# Designing a minibinder for a HIRAN domain-containing protein

The target is a HIRAN domain-containing protein from Bacillales, and the sequence used here may be one domain of it.

Target sequence: MLKNQSELWLIWQNPFSRQRYHVGTLVHDASGYYFTYRTQGQRSVQDALMDGYQPHLSFPDLNKVYQAPNLFAAFARRLPDPRRSDFKTILSELGLPGDYTPMDLLNATGGRVATDTYEFVKPVETHFGEFAIEFYVAGWRYYDGDAVVGQLSNGQTVNLKSERDNPRDGNAVVILSLGNRKLGYVPAYYSWFMNEVIRTKSDFSAVVKEFNPNADEKSKLRIEVRGRLRRNAPTFLSQLCAV

Its binding site combines a surface of strands, several loops and a largely hydrophobic helical stretch near the C-terminus. A 77-residue minibinder meets this site with two helices.

Starting binder sequence: MTPEEEQMVIDAYRKKIRAPAERMEAHIEEKKRKNAASGSSSSGFAGFTKEDFAIIPFYLNQMLKYMMMMVEFLMMD

Modelled complex:
Amino acid sequence: MLKNQSELWLIWQNPFSRQRYHVGTLVHDASGYYFTYRTQGQRSVQDALMDGYQPHLSFPDLNKVYQAPNLFAAFARRLPDPRRSDFKTILSELGLPGDYTPMDLLNATGGRVATDTYEFVKPVETHFGEFAIEFYVAGWRYYDGDAVVGQLSNGQTVNLKSERDNPRDGNAVVILSLGNRKLGYVPAYYSWFMNEVIRTKSDFSAVVKEFNPNADEKSKLRIEVRGRLRRNAPTFLSQLCAV
Amino acid sequence: MTPEEEQMVIDAYRKKIRAPAERMEAHIEEKKRKNAASGSSSSGFAGFTKEDFAIIPFYLNQMLKYMMMMVEFLMMD
Repeated sequence: MLKNQSELWLIWQNPFSRQRYHVGTLVHDASGYYFTYRTQGQRSVQDALMDGYQPHLSFPDLNKVYQAPNLFAAFARRLPDPRRSDFKTILSELGLPGDYTPMDLLNATGGRVATDTYEFVKPVETHFGEFAIEFYVAGWRYYDGDAVVGQLSNGQTVNLKSERDNPRDGNAVVILSLGNRKLGYVPAYYSWFMNEVIRTKSDFSAVVKEFNPNADEKSKLRIEVRGRLRRNAPTFLSQLCAV
Repeated sequence: MTPEEEQMVIDAYRKKIRAPAERMEAHIEEKKRKNAASGSSSSGFAGFTKEDFAIIPFYLNQMLKYMMMMVEFLMMD
């Protein structure tokens, strides 16, 4: 990440199709907070509108750069109230220091609320071709993860495979245990990038970062992928389409 | 990677670098259009707010981000 700047992608999920879209980008720097809709690229706000998305009520203009000195109220109310008696425990469980920022808290919690399907995620970033991403496995409850829970300790390798014949998403990337048990999918907002990493034979490792058997299914299994892009056009063009 | 493929990637980065500049220009032209429609005459930036000019650092940082990504791409083996 550039110094003095943090960035999060705002993801919207259609509650019926379950398709996920990178509809906007939240930036924090020395000048304050900025929000813009993402009007071009893979899984943009334009794509979301075609799938029934309605712009956020606080941000009705798709072409405006919204700016404020503090985190927008529309996003701030998605965070735990600092006045809660258990707030320090929440910070500790999220691994956040006492000098956390609202962006840190949005990233750690995803900014999820029960009344909509928005979430905040980290952008895919590279530095001289090296990348690292983390995500919760999508679709855990539909597949074979419960049969292999003993194989899901921290650091355990998993396999990623492109699933080009997936009827729901041609860019889908399935996640498999070493015993070839299906655990779920890379979330759609990263699957375009990962699909290209796999197809171009870039080097990477995928491991269990954290497995929480008692967590909600959307937060059950977290995967870390680290790698280095091969210098080829499909990978870099795909990355640019996803950002 | 062939020179043609490399040029495709470079052109894609250039497009990403140019997009913030084009959006800034569009914002400025829209404000000028609104001023003309309201009957405000005179200098073209009358009615621009502090928030309108705060956009410039945002767009410059976006351009810098993509420029650095392109430089990193060009420096890879």

At the start, binder helix 1 lies against target Ala233, Phe236, Leu237 and Leu240. Helix 2 runs from the target strands bearing Tyr34 and Gln67 to the target loops holding Phe128 and Arg231.

All structures and outcomes here are computed rather than measured, so read every effect on binding as a prediction. Each variant adds mutations, always in the binder, to the running best, which is initially the starting design.

## The target's C-terminal stretch and Asn63 loop

What happens when Lys16Arg, Phe73Ala and Asp77Glu are made together?

Result: Predicted affinity decreases, and the starting design stays. Binder Phe73 rests against target Arg231 and Phe236, with a backbone hydrogen bond to Arg231, whereas the small alanine only grazes target Pro234. Binder Arg16 trades the lysine's hydrogen bonds to the target backbone at Leu240 and Val243 for bonding at Ser238, and position 77 remains peripheral. The salt bridge from binder Glu6 to target Arg231 also disappears. Losing the ring may matter, but the mutations cannot be separated.

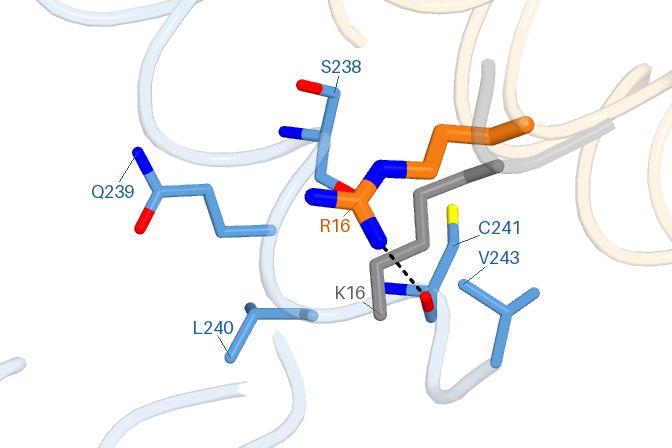
Lys16Arg near target Ser238, Leu240, Cys241 and Val243, with the old side chain gray, the new one orange and target residues blue. Throughout, dashed lines are the polar contacts of just the one model drawn; the description keeps to bonds found in a majority of the models.

How does Phe73Ile fare alone?

Result: It scores above the starting design and becomes the running best. The isoleucine leaves target Arg231 and Phe236 for Leu237, and the binder shifts so that its Met1, Glu5 and Met8 meet target Pro234. A branched aliphatic side chain plausibly suits the neighboring leucine while keeping hydrophobic bulk that alanine lacks.

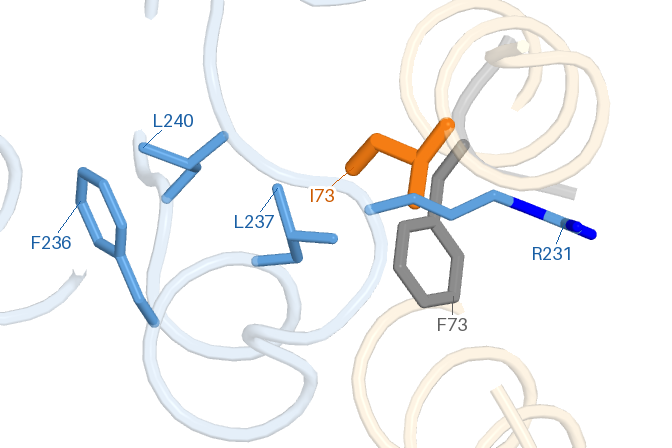
Phe73Ile with target Arg231, Phe236, Leu237 and Leu240.

What do Met8Ile, Tyr13Phe and Met75Glu do in combination?

Result: Predicted affinity decreases sharply. In the running best, binder Tyr13 hydrogen-bonds to the target backbone at Leu237 and Leu240. Phenylalanine has no hydroxyl and simply leans on target Cys241. Binder Ile8 has only a faint hold on target Pro234, while Glu75 keeps the contact with target Phe128 but puts a charge beside a nonpolar ring. Any of these could contribute.

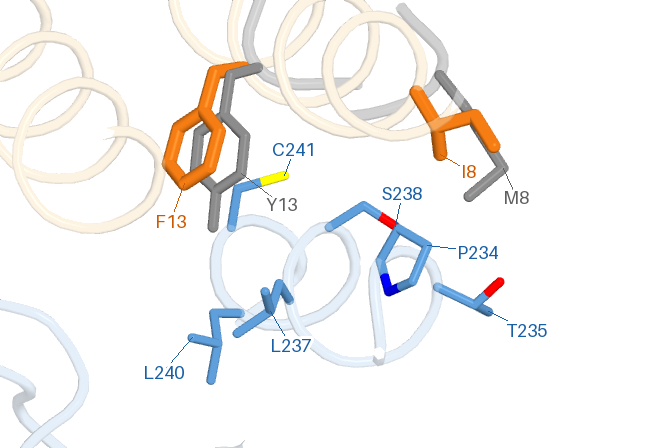
Tyr13Phe and Met8Ile beside target Pro234, Leu237, Ser238, Leu240 and Cys241.

What is the effect of Arg23Gln?

Result: It is predicted to be tolerated, scoring about level with the running best, and is not carried forward. The arginine's hydrogen bond to the backbone of target Asn63 is lost, and glutamine finds no lasting partner. That bond appears to add little.

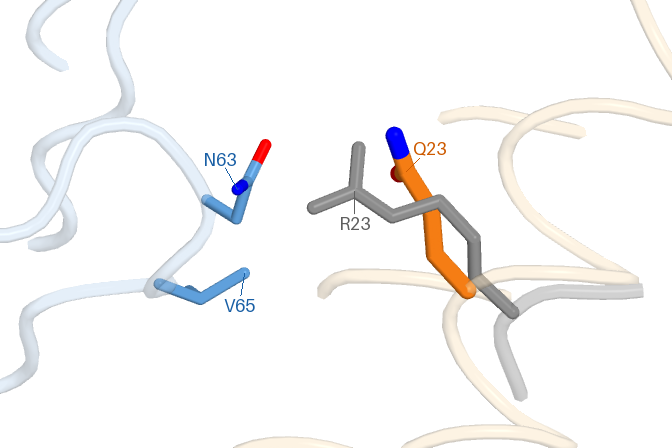
Arg23Gln near target Asn63 and Val65.

What does Tyr13Phe do by itself?

Result: The predicted effect is negative. The ring lies against target Leu240, but the hydrogen bonds to the target backbone are gone and the binder slides off target Pro234. Since only a hydroxyl is removed, that group probably helps hold helix 1 in position.

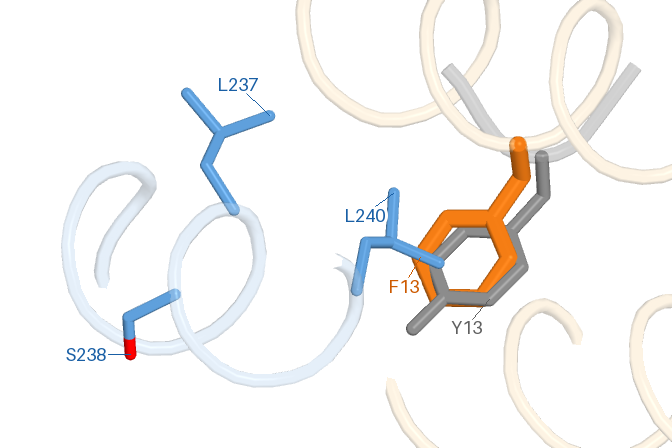
Tyr13Phe with target Leu237, Ser238 and Leu240.

How does the design respond to Met69Gln?

Result: The variant is much less likely to bind, by the model. Binder Met69 nestles against target Leu240 and Cys241, whereas glutamine hardly reaches Leu240, and the binder again moves off target Pro234. The side chains are similar in size, which suggests that a polar amide is a poor match for this nonpolar patch.

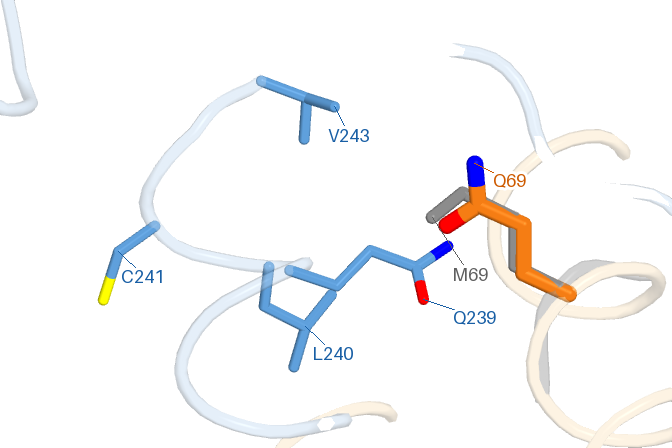
Met69Gln beside target Gln239, Leu240, Cys241 and Val243.

## The target's strand surface, Arg231 and Glu7

What follows from Met8Leu, Lys16Leu and Phe58Ile?

Result: This variant scores far below the running best, which still carries only Phe73Ile. The model cannot place it reliably, so only the old contacts offer clues. Binder Phe58 spans target Val27, Tyr34, Thr36 and Val65, a surface isoleucine may be too small to cover. Binder Lys16 donates a hydrogen bond to the backbone of target Ser238, which a leucine side chain cannot do, and binder Met8 touches target Pro234. No single mutation can be blamed.

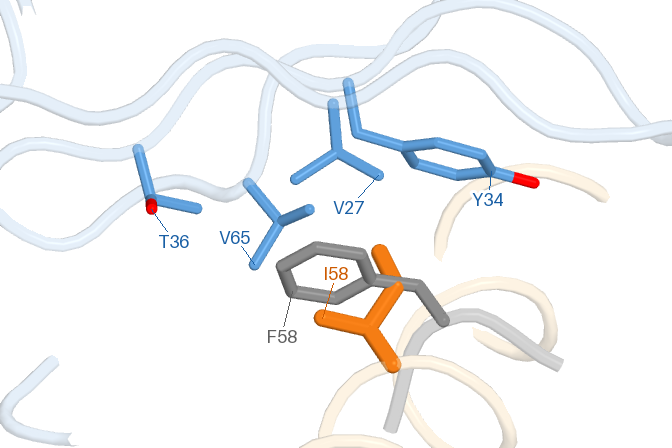
Phe58Ile with target Val27, Tyr34, Thr36 and Val65.

Where do Met1Asn, Tyr59Ile and Met69Ser leave the design?

Result: Together they are predicted to be strongly damaging. Binder Asn1 hydrogen-bonds to target Arg231 in place of methionine's packing, and binder Ile59 still meets target Val65. Binder Ser69 has no persistent contact, and the binder repositions. The outcome fits the earlier hint that position 69 prefers a nonpolar side chain, though it does not isolate that effect.

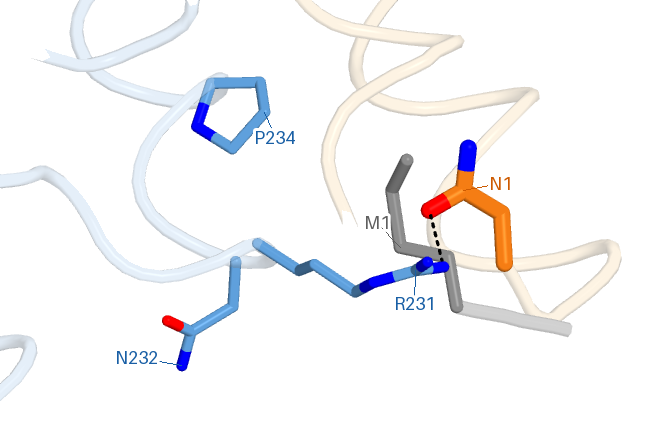
Met1Asn near target Arg231, Asn232 and Pro234.

What about Leu74Tyr?

Result: Predicted affinity decreases steeply. Binder Leu74 only brushes target Arg231, yet with tyrosine the model finds no dependable binding arrangement. The contacts do not explain this, although the larger ring might disturb the binder's own packing.

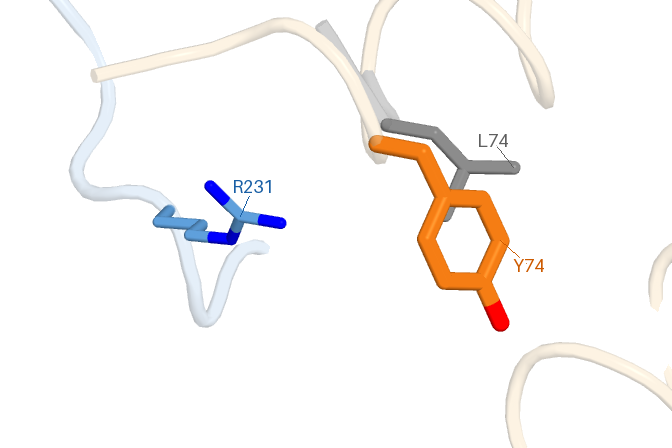
Leu74Tyr beside target Arg231.

How does Glu6Asp compare with the running best?

Result: It scores far below it. Aspartate keeps the salt bridge to target Arg231, but binder Glu5 and Met8 lose target Pro234, and binder Ala12 loses target Ser238. One interpretation is that the shorter side chain reaches the arginine only at the expense of packing along helix 1.

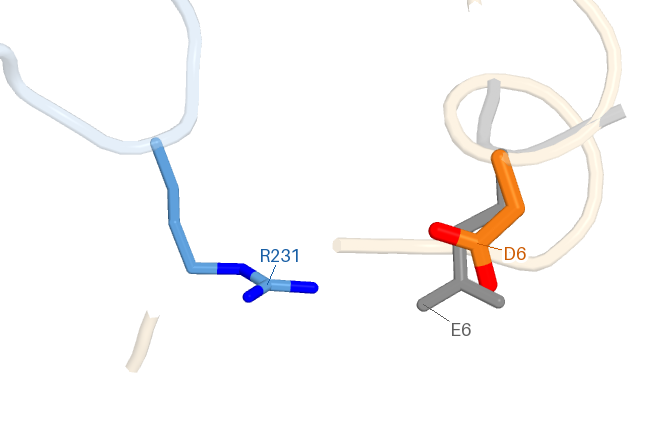
Glu6Asp with target Arg231.

What does Lys65Gln change?

Result: The predicted effect is strongly negative. Binder Lys65 forms a salt bridge with target Glu7 and lies along target Leu2, and the glutamine variant has no trustworthy modeled placement. A neutral amide cannot replace the charge pairing, which may anchor this part of helix 2.

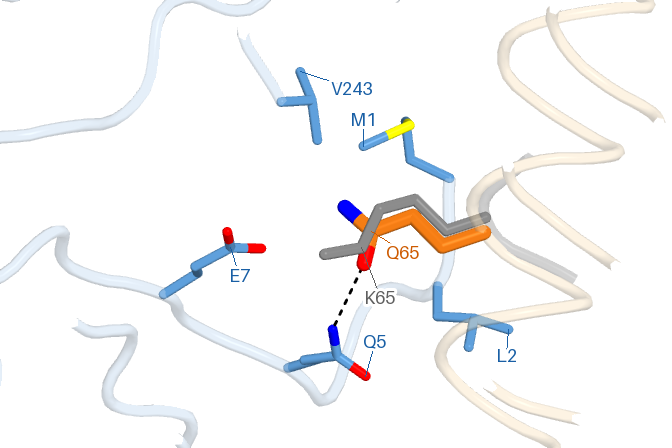
Lys65Gln among target Met1, Leu2, Gln5, Glu7 and Val243.

What comes of combining Glu6Ser, Met8Glu and Tyr59Glu?

Result: By the model, binding becomes far less likely. Binder Ser6 gives up the salt bridge to target Arg231, binder Glu8 only skims target Pro234 and Leu237, and binder Glu59 stays against target Val65. Removing a paired charge and adding charges beside nonpolar residues could both be costly.

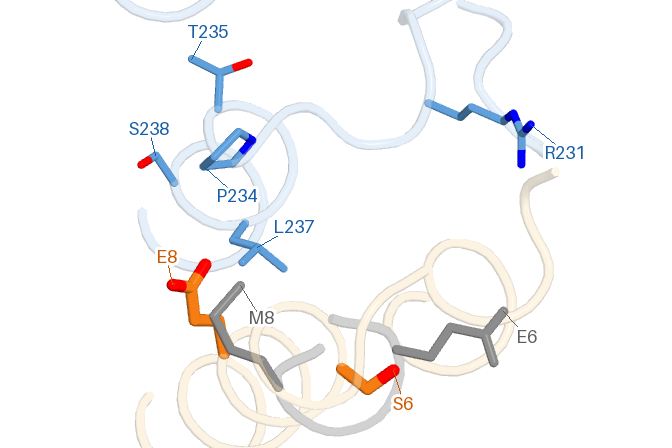
Met8Glu and Glu6Ser near target Arg231, Pro234 and Leu237.

## Along binder helix 2

What happens with Pro20Leu, Pro57Arg and Ile73Phe?

Result: Predicted affinity increases, and this variant becomes the running best. Binder Arg57 hydrogen-bonds to target Ser31, which proline scarcely reached. The restored binder Phe73 regains target Arg231 and Phe236, and helix 1 shifts back toward target Ala233. Binder Leu20 has no stable target contact, but both prolines sit within helices, so replacing them may steady the fold. The share due to each mutation is unknown.

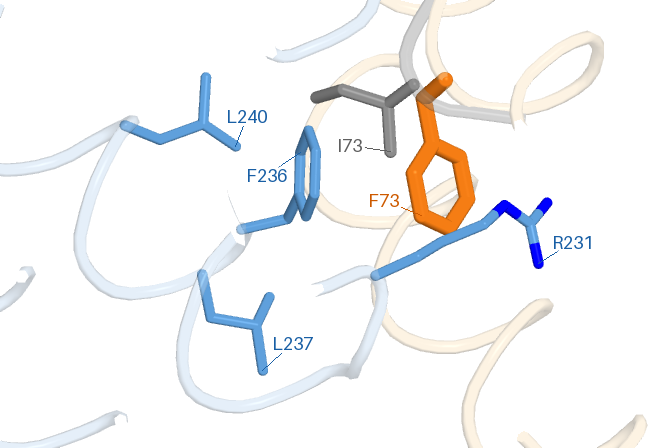
Ile73Phe with target Arg231, Phe236, Leu237 and Leu240.

How do Lys32Gln, Ser43Glu and Met69Leu affect that design?

Result: Predicted affinity is essentially unchanged, and the mutations are not kept. Binder positions 32 and 43 make no sustained contact before or after. In this pose binder Met69 only grazes target Gln239, and leucine likewise grazes target Thr126. Leucine may be tolerated because it stays nonpolar, or because the position now contributes less.

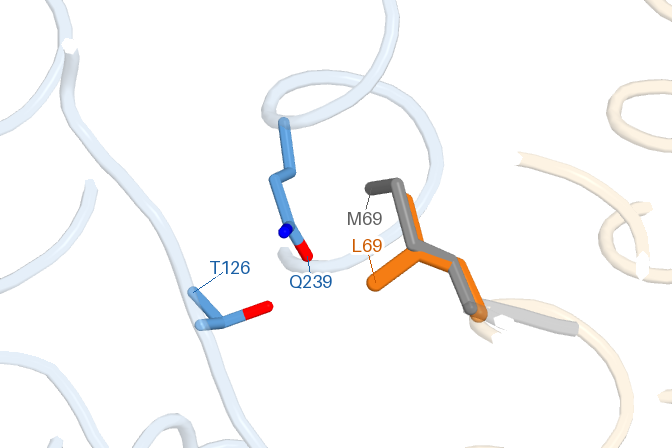
Met69Leu near target Thr126 and Gln239.

What is the outcome of Ala54Thr, Ile55Tyr and Arg57Glu?

Result: The set is predicted to be highly damaging. Binder position 54 stays against target Tyr34 and Gln67 but loses its backbone hydrogen bond to Tyr34, and binder Glu57 loses the bond to target Ser31. New hydrogen bonds, from binder Tyr55 to the backbone of target Val65 and from binder Glu72 to target His127, apparently do not compensate. Added bulk, the charge reversal or both may be responsible.

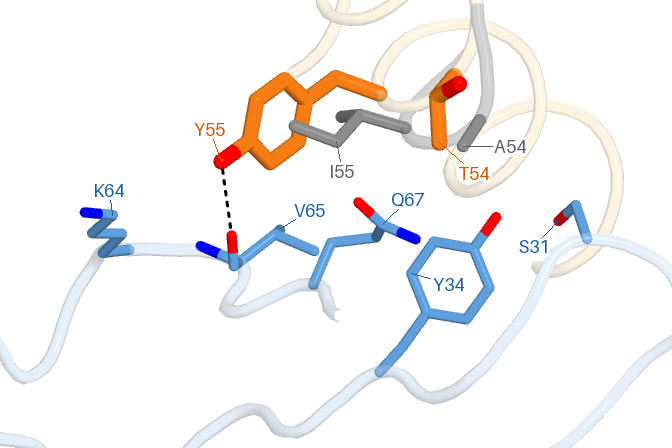
Ala54Thr and Ile55Tyr with target Ser31, Tyr34, Val65 and Gln67.

## The whole interface

The overall best design comes from the Pro20Leu, Pro57Arg and Ile73Phe variant, and it scores far above the start. Because position 73 returns to phenylalanine, its only net mutations are Pro20Leu and Pro57Arg, which jointly account for that predicted gain.

Final binder sequence: MTPEEEQMVIDAYRKKIRALAERMEAHIEEKKRKNAASGSSSSGFAGFTKEDFAIIRFYLNQMLKYMMMMVEFLMMD

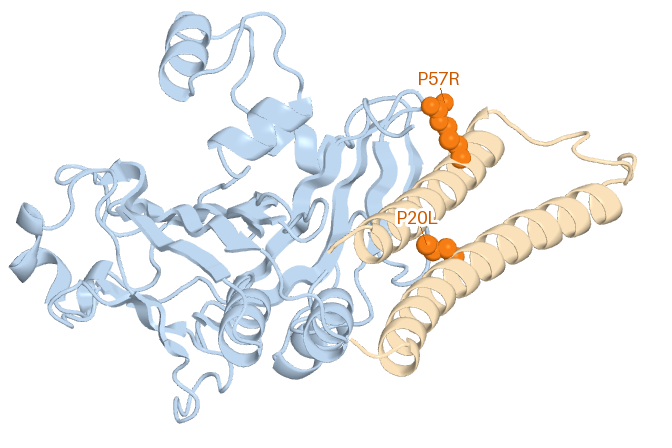
The final complex, with the target pale blue, the binder pale orange and the side chains from Pro20Leu and Pro57Arg as orange spheres.

What does this target want from a binder? Around the strands, the predictions favor keeping binder Phe58 across target Val27, Tyr34, Thr36 and Val65, with a small Ala54 and hydrophobic Ile55 and Tyr59 nearby. They also favor leucine at binder position 20 and arginine at 57, facing target Ser31, over prolines. All these positions change only in combinations, so their individual roles are inferred.

Single mutations give firmer guidance, though all are judged in or against the Phe73Ile design. The predictions favor a positive binder Lys65 opposite target Glu7, the full length of binder Glu6 opposite target Arg231, and the hydroxyl of binder Tyr13 near target Leu240. Binder position 73 suits a sizable hydrophobic side chain: isoleucine scores above phenylalanine in the direct comparison, although the best design has phenylalanine.

On the binder, the predictions argue against a polar residue at 69, tyrosine at 74, shortening the acid at 6 and neutralizing the charge at 65.